User: Which surface of the Fe-S cluster protector protein from Nitrospirales does this antibody Fv cover?

Target: MAMELCSKCGKPGEPVEEPLYMGKIEPLIKANVCLPCWTEWTNMRVMVINELRLNLGDPSGREQLKQQMWTFLNLPKDE

Starting design: VH: QVQLVQSGGGVVQPRRSLRLSCAASGFTFSNNVMHWVRQAPGKGLEWVAVIYQDGSSKYYADSVKGRFTVSRDNSKNTLYLQMNSLRAEDTSVYYCARAENIRGEGYRINFVLDTWGQGTLVTVSS VL: QPVLTQPPSASGSPGQRVTISCSGSSSNIGSRFVNWYQQLPGTAPKLLIYSNNKRPSGVPDRFSGSKSGTSASLAISGLQSEDEAVYYCAAWDGSDDGRMVFGGGTKLTVL

Folding the sequences together gives this model.
């Protein structure tokens, strides 16, 4: 079923149906982010990790990545 | 303190142009969707335009589409409305407003206009 | 086009309860959230109620909202003279390219 309003682009769009393994925030992402915008984030993610030199083995690196994703996708500031 | 301070209004003749500015402070401007809403004298609120955070997504009311352009400069924390081919019916107080993303029931996001500028009067004479 | 319909005026005496209706369609109120804005004379609108029935910090609990089907209602209990204002409902409308729509506004007079 198409979502009615993508948080990032403001358009209706195809939802993300594949498992994301994002825990408690996965339902929020699937309800609000269309597949094209999610794909843009997955491409941008590589650049974010490299430019910020994030260590994903470390909790602070994972939290920084989540914050970058949150801002990129225009998700609510509170989970 | 979150603030939106507007400028650029005035009296103009029909078919002329005017650019409105909305300067933001007290928050990270680039994180918020921004709106323009107008109000003709003695009338209600009419939504005009929306611009998403990086400026890549913009949408307009039918009444202004093709004539108005919303833009933003995130390095200057400023929102703009370029108004071309002005008509008498464009006479209004123009408000800029900050949208906040609120999680609602069923994980849906509600866009809420939580902060408004003071308003800028645009008068298109005759 | 979808238009949120409000009565143009409402009135009540101090201490009483008044309700303001807002009627929309399945493409706006029926499928989305209703927000309410208060516009005091000579000022910009201010957020009063969001997400159908929630109050921002600083809004007294005598203001309440509800939604049923394609309609919404703002209730003001314990009416006070400073409540004299114009009240607007608003919602995102999903028809066509999507847009925010406002009701026509209800001018509340406190007698």
């Amino acid at each position: 079923m198409a979502m009615e309003l993508c948080s990032k682009c403001g358009k209706p769009g195809e939802p993300v149906e594949e498992p994301l393994y994002m825990g408690k925030i996965e339902p929020l992402i699937k309800a609000n982010v269309c597949l094209p915008c999610w794909t843009e984030w997955t491409n941008m993610r590589v650049m974010v990790i490299n430019e910020l030199r994030l260590n994903l083995g470390d909790p602070s690196g994972r939290e920084q990545l989540k914050q970058q994703m949150w801002t990129f996708l225009n998700l609510p500031k509170d989970e | 303190q979150v603030q939106l301070v507007q400028s650029g209004g005035g009296v103009v003749q029909p078919r002329r142009s005017l650019r409105l500015s909305c300067a933001a402070s007290g928050f990270t401007f680039s994180n918020n969707v921004m709106h323009w809403v107008r109000q003709a004298p003695g009338k209600g609120l009419e939504w005009v335009a929306v611009i998403y955070q990086d400026g890549s997504s913009k949408y307009y009311a039918d009444s202004v589409k093709g004539r108005f352009t919303v833009s933003r400069d995130n390095s200057k924390n400023t929102l703009y409305l370029q108004m071309n081919s002005l008509r008498a019916e464009d006479t209004s107080v123009y408000y800029c407003a900050r949208a906040e993303n609120i999680r609602g029931e069923g994980y849906r996001i509600n866009f809420v206009l939580d902060t408004w500028g003071q308003g800028t009067l645009v008068t298109v004479s005759s | 086009q979808p238009v949120l319909t409000q009565p143009p005026s409402a009135s009540g005496s101090p201490g009483q309860r008044v309700t303001i209706s807002c009627s929309g369609s399945s493409s706006n109120i029926g499928s989305r959230f209703v927000n309410w804005y208060q516009q005091l004379p000579g000022t910009a609108p201010k957020l009063l109620i969001y997400s159908n029935n929630k109050r921002p910090s600083g809004v007294p609990d005598r203001f309440s909202g509800s939604k049923s089907g394609t309609s919404a209602s703002l209730a003001i209990s314990g009416l006070q003279s400073e409540d004299e204002a114009v009240y607007y409902c608003a919602a995102w409308d999903g028809s066509d390219d999507g847009r925010m729509v406002f009701g026509g506004g209800t001018k509340l007079t406190v007698l």

Model: It covers a loop from E4 to K11, a helical patch at P27, L28 and N32, and the tail from N74 to K77. Binder residues carry VH or VL, numbered sequentially along each chain; unprefixed residues are the target's. All structures and binding changes here are computed predictions, not measurements.

User: The first trial is VH R103I/VL R32N/VL W92R. VH R103 rests on L28 and P76, VL R32 forms a salt bridge with E4, and VL W92 lies against L5. What happens?

Model: Predicted binding is far weaker, with no reliable placement of the antibody. Losing a charge pair and nonpolar packing together may be too much.

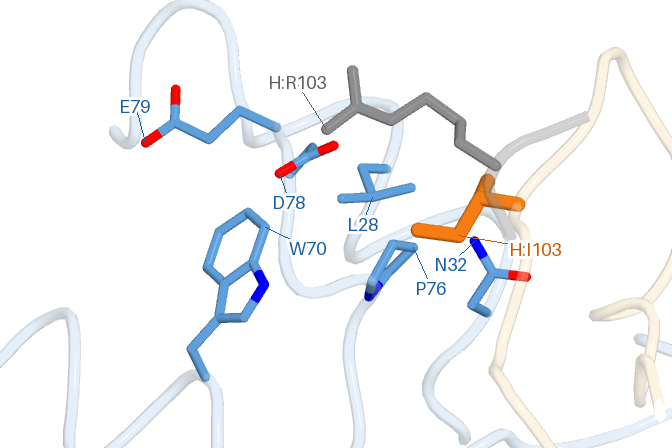
VH R103I overlaid on the earlier pose near L28 and P76, with the old side chain gray, the new orange and target residues blue. In every panel, a dashed line is a polar contact in that particular model; the description keeps to bonds found in a majority of the models.

User: What about VL S31G, where the serine grazes E4?

Model: The prediction is essentially unchanged. Glycine makes no lasting contact, so the serine probably contributes little.

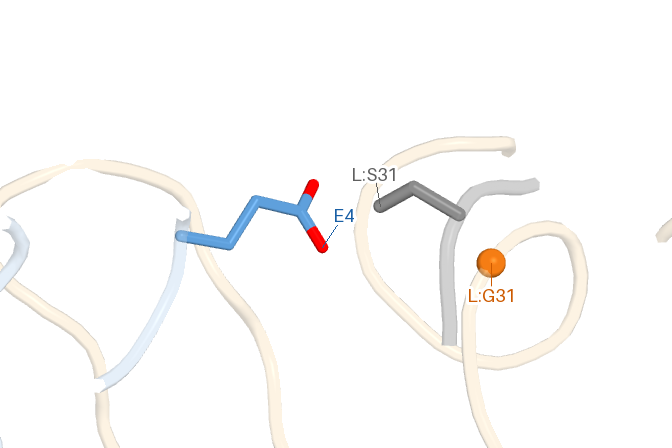
VL S31G beside E4.

User: Next is VH N32L/Y107M/R108N. VH N32 has no stable contact and VH R108 skims N32, while VH Y107 covers P27 and L28 and hydrogen-bonds to N32 through its backbone.

Model: This comes out far behind in the prediction. Methionine keeps those interactions and adds A31, while the other new residues stay clear of the target. The contacts don't explain the drop.

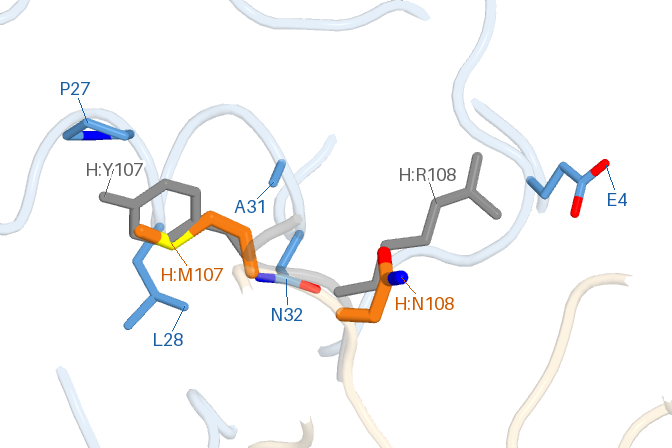
VH Y107M/R108N near P27, L28, A31 and N32.

User: And VH Y52F/VH I109E/VL S31F? VH Y52 lies along K8, C9 and G10. VH I109 meets N32, L75 and P76, with a backbone hydrogen bond to N32. VL S31 only brushes E4.

Model: It outperforms in silico and becomes the reference. VH F52 covers the same stretch, and VL F31 settles against E4 and L5. VH E109 trades L75 for L5 and S7, keeping N32 and P76, while VH N101 loses a hydrogen bond to N74. Broader coverage around L5 may help, but no swap can be credited alone.

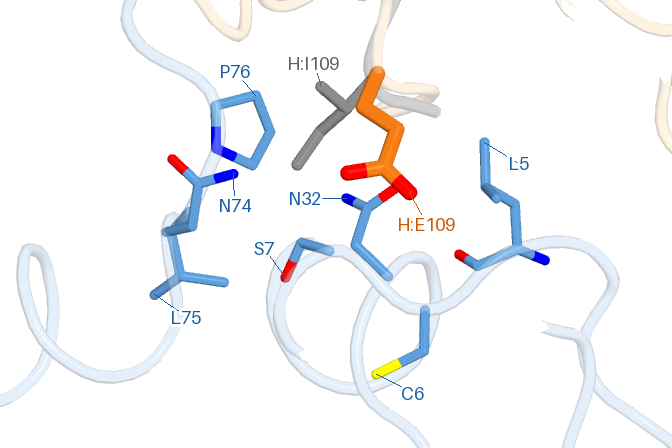
VH I109E among L5, S7, N32 and P76.

User: VH E109 now spans L5, S7, N32 and P76. How does VH E109D fare?

Model: It is predicted to bind much worse. Aspartate retains S7 and N32 but loses L5 and P76. It has the same charge and one carbon fewer, so reach probably matters.

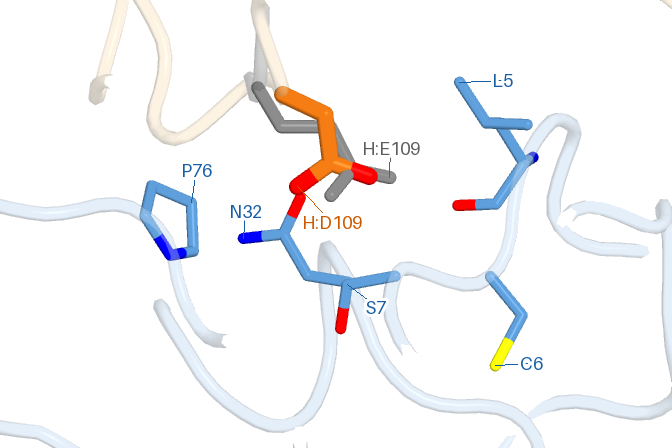
VH E109D near L5, S7, N32 and P76.

User: VH F52G/E100L/Y107N replaces the ring on K8 to G10, the salt bridge partner of K77, and the ring on P27 and L28.

Model: The predicted effect is strongly negative, and the binding position becomes uncertain. Stripping contacts from the loop, tail and helix together plausibly leaves too little support.

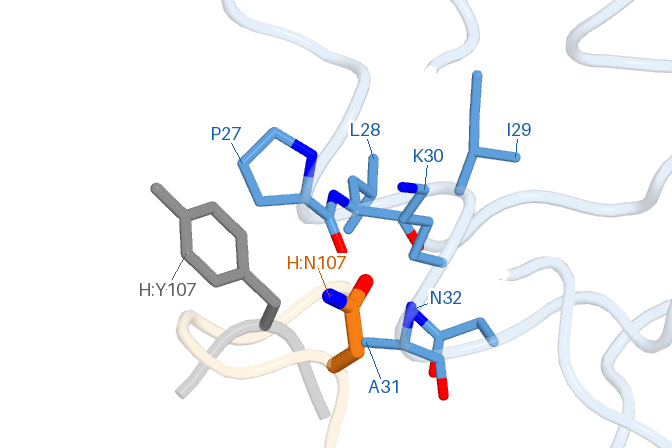
VH Y107N overlaid on the earlier pose near P27 and L28.

User: What of VH V33A/VH Y107R/VL R32K? VH V33 grazes N74, VH Y107 covers P27 and L28, and VL R32 now just skims E4, L5 and N32.

Model: It underperforms badly in silico, without a dependable pose. Arginine may suit the nonpolar helical patch poorly, though the other swaps could contribute.

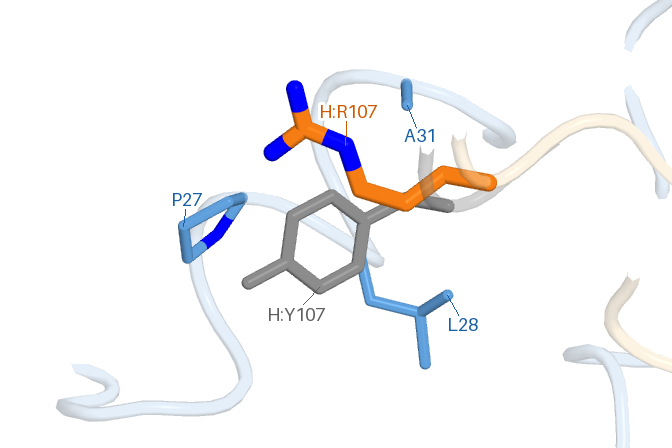
VH Y107R near P27, L28 and A31.

User: Then comes VH F52Y/R103G/R108L. VH F52 lines K8 to G10, and VH R108 brushes N32. VH R103 rests on L28 and P76, and now also bonds backbone to backbone with K77 and pairs with D78.

Model: Predicted binding is much weaker, and no convincing complex emerges. Glycine is a likely culprit, since it removes both packing and charge and may loosen CDR-H3.

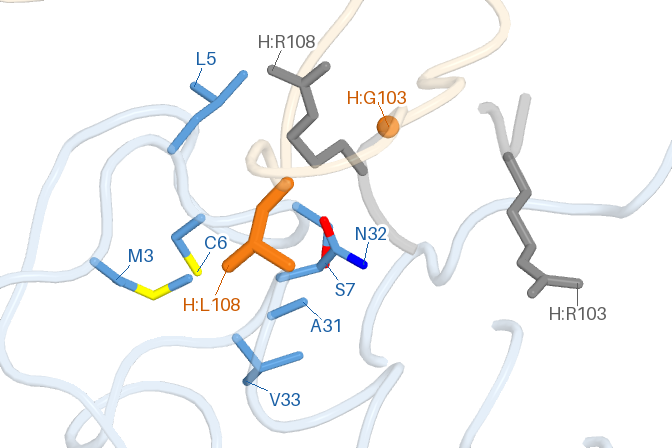
VH R103G/R108L overlaid on the earlier pose, with L5, A31 and N32.

User: How about VH R108I/VH E109D/VL F31P? VH R108 skims N32, VH E109 reaches from L5 to P76, and VL F31 leans on E4 and L5.

Model: This falls far behind in the prediction, with its placement unresolved. The aspartate is costly even alone, so the other swaps are hard to judge.

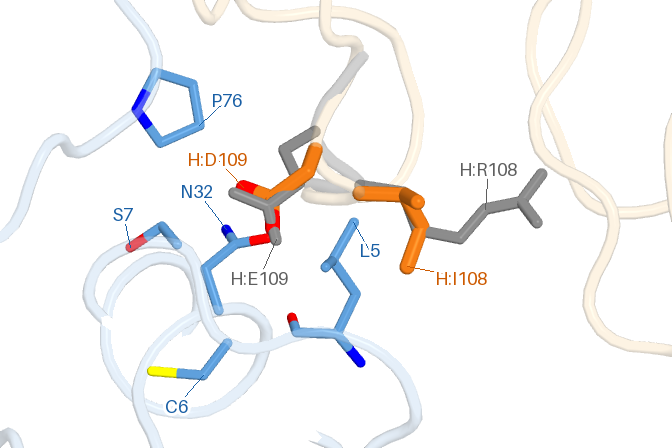
VH R108I/E109D near L5, N32 and P76.

User: VH S57 sits against C9. What does VH S57N do?

Model: Predicted binding is stronger, and this becomes the reference. Asparagine also sits against C9, while VL F31 slips off L5. The larger amide may fit the loop more snugly, but the contacts show no clear cause.

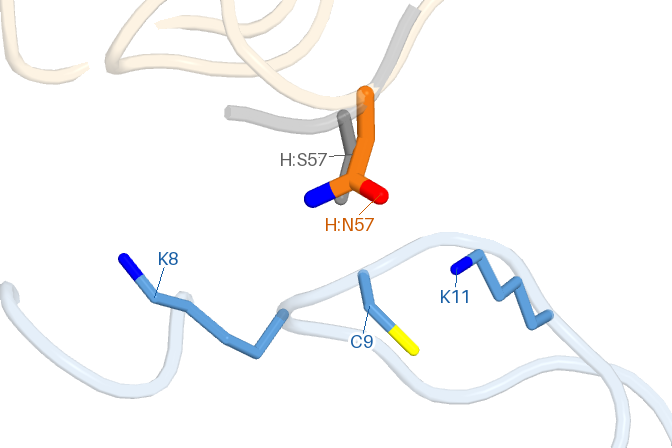
VH S57N beside K8, C9 and K11.

User: VH E109V swaps the glutamate touching L5, S7, N32 and P76 for a branched, nonpolar residue.

Model: It is predicted to bind worse. Valine keeps only P76, and the backbone bond to N32 disappears. VH Q53 gains a hydrogen bond to N74 and VH R103 leans on D78, but that apparently cannot make up for the shorter reach.

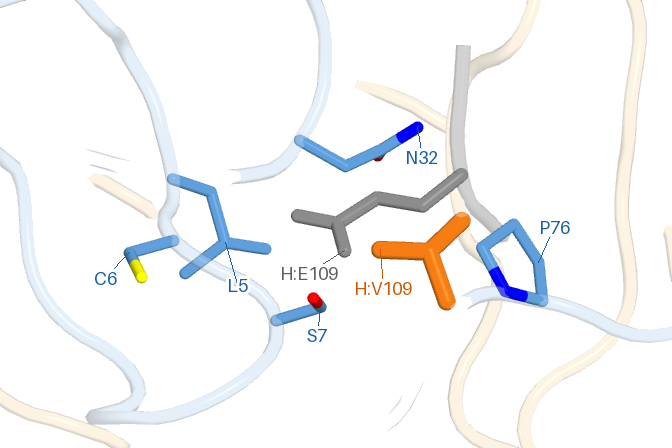
VH E109V near L5, N32 and P76.

User: And VH Q53L/VH E109Y/VL R32H? VH Q53 touches N74, VH E109 has its usual partners, and VL R32 now rests on L5.

Model: The predicted effect is sharply negative. Leucine keeps N74. Tyrosine holds L5 and P76 and hydrogen-bonds to the L5 backbone, but loses S7 and N32. Histidine only grazes E4 and L5, and VH F111 leaves L5. The disturbance there may outweigh a new backbone bond between VL G98 and G10.

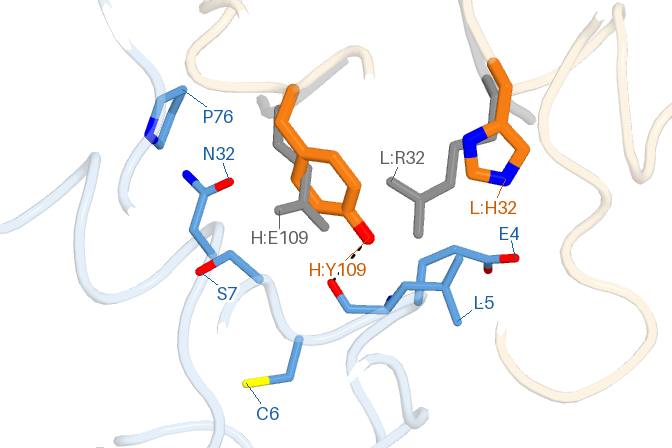
VH E109Y/VL R32H around E4, L5 and N32.

User: VH F52Y/N57S/F111R restores the starting residues facing C9 and replaces a ring lying on L5.

Model: It comes out well behind in the prediction. Tyrosine misses K8, serine scarcely reaches C9, and arginine finds no stable partner. VH E109 loses its packing against L5 and N32, and VL W92 also leaves L5. Introducing a charge may disrupt the cluster around that leucine, although the reversions could share the blame.

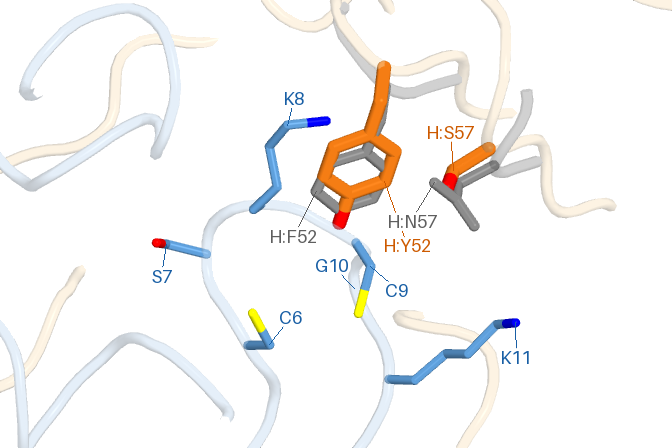
VH F52Y/N57S along K8, C9 and G10.

User: Next, VH E109Y/VH F111I/VL G94Y. VH E109 bridges L5, S7, N32 and P76, VH F111 covers L5, and VL G94 brushes E4.

Model: This underperforms in silico. VH Y109 keeps those neighbors but lacks the backbone bond to N32, and isoleucine hardly meets L5. Those losses seem to outweigh the gains, which include VL Y94 against E4, a hydrogen bond from VH Q53 to N74, and a salt bridge from VL K54 to E79.

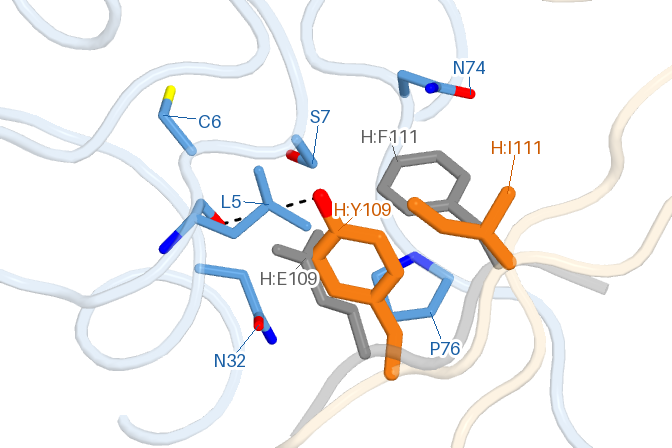
VH E109Y/F111I near L5, N32 and P76.

User: What about VH Q53R/N57S/R103I? VH Q53 touches N74, VH N57 touches C9, and VH R103 engages L28 and P76 through D78.

Model: It is predicted to bind far worse, with no trustworthy pose. Serine undoes an earlier gain and isoleucine cannot pair with D78; both may contribute.

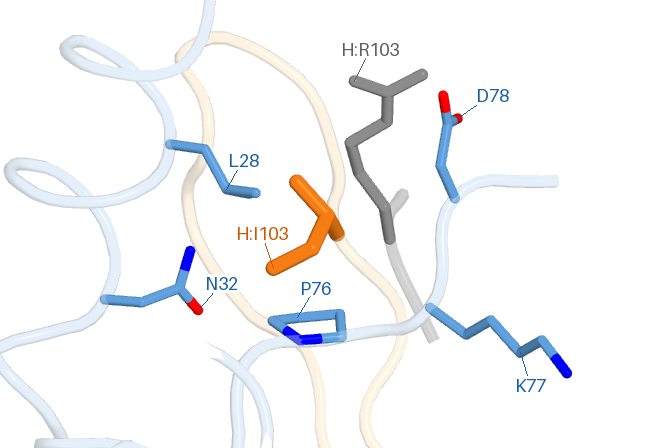
VH R103I near L28, P76 and D78.

User: VH Y107F removes the hydroxyl from the ring on P27 and L28.

Model: The predicted effect is about neutral, so tyrosine stays. Phenylalanine preserves that packing and the backbone bond to N32, and VL G98 gains a backbone bond to G10. The hydroxyl appears dispensable.

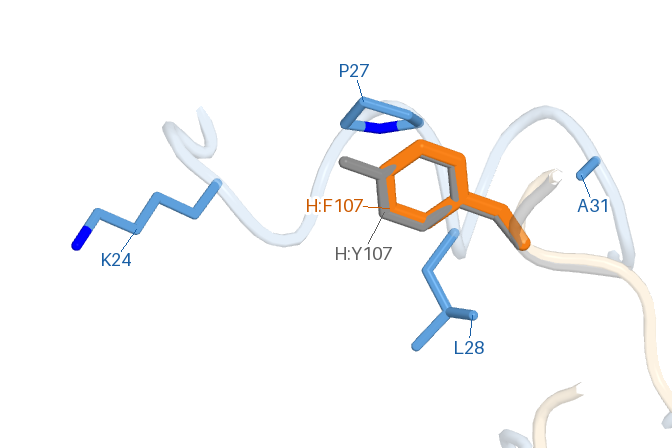
VH Y107F against P27 and L28.

User: And VH E100Y/I102L/R108L? VH E100 pairs with K77, VH I102 lies against E79, and VH R108 skims N32.

Model: Predicted binding is far weaker, and the arrangement is uncertain. Losing the salt bridge could explain it, but VH R108 may also support the loop's shape.

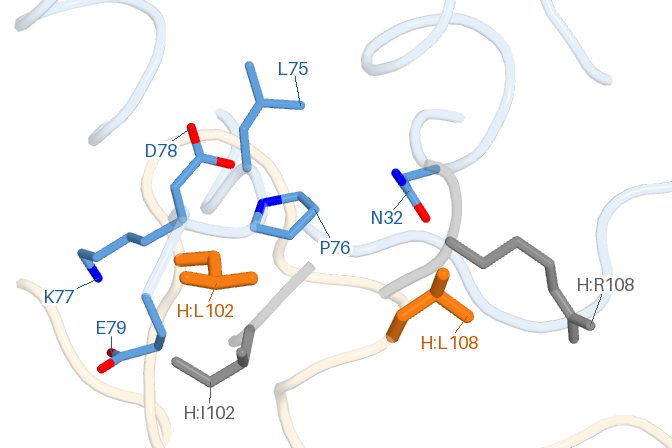
VH I102L/R108L overlaid on the earlier pose near N32, K77 and E79.

User: VH N31 rests on T71. What follows from VH N31S?

Model: It comes out level in the prediction and is not kept. Serine only brushes T71 and N74, suggesting that this contact matters little.

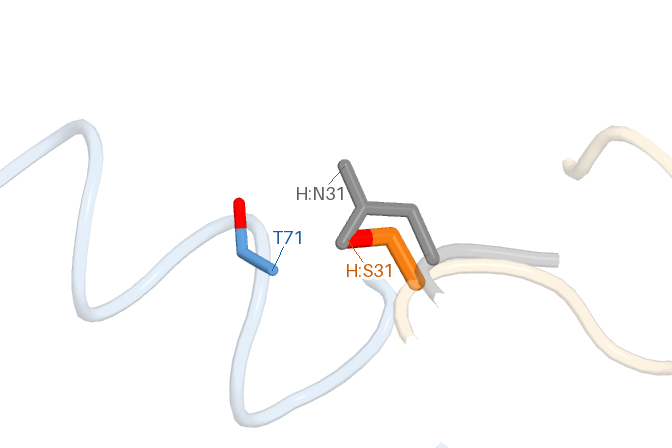
VH N31S beside T71.

User: Which design is best overall?

Model: The reference carrying VH Y52F/VH S57N/VH I109E/VL S31F. It is predicted to bind far better than the start, with a confidently modelled interface.

Final design: VH: QVQLVQSGGGVVQPRRSLRLSCAASGFTFSNNVMHWVRQAPGKGLEWVAVIFQDGSNKYYADSVKGRFTVSRDNSKNTLYLQMNSLRAEDTSVYYCARAENIRGEGYRENFVLDTWGQGTLVTVSS VL: QPVLTQPPSASGSPGQRVTISCSGSSSNIGFRFVNWYQQLPGTAPKLLIYSNNKRPSGVPDRFSGSKSGTSASLAISGLQSEDEAVYYCAAWDGSDDGRMVFGGGTKLTVL

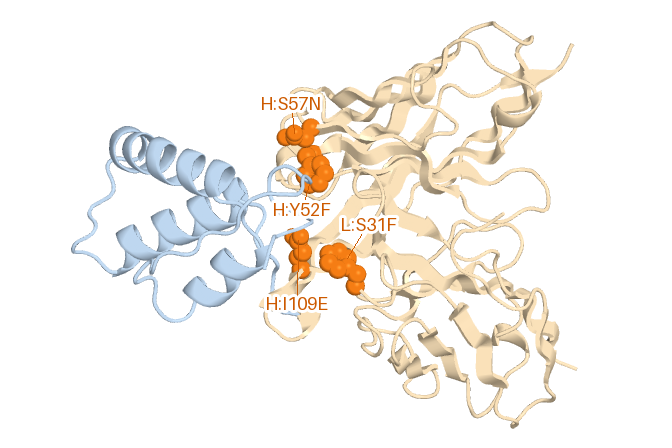
The final complex, with the target pale blue, the binder pale orange and the changed side chains as orange spheres.

User: What does this target want from a binder?

Model: The predictions favor glutamate at VH 109, reaching across L5, S7, N32 and P76, and asparagine over serine at VH 57 against C9. Either tyrosine or phenylalanine at VH 107 suits P27 and L28.

The best model also places the aromatics VH F52 and VH Y59 along K8 to K11, VL F31 on E4, and VH F111 and VL W92 on L5. On the tail, VH E100 pairs with K77 and VH R103 with D78. These preferences are less certain, since none of those positions is changed alone.

The predictions argue against shortening VH 109 and, more tentatively, against removing those charge pairs, putting arginine in place of the rings facing L5 or L28, or replacing VH R108 despite its faint contact.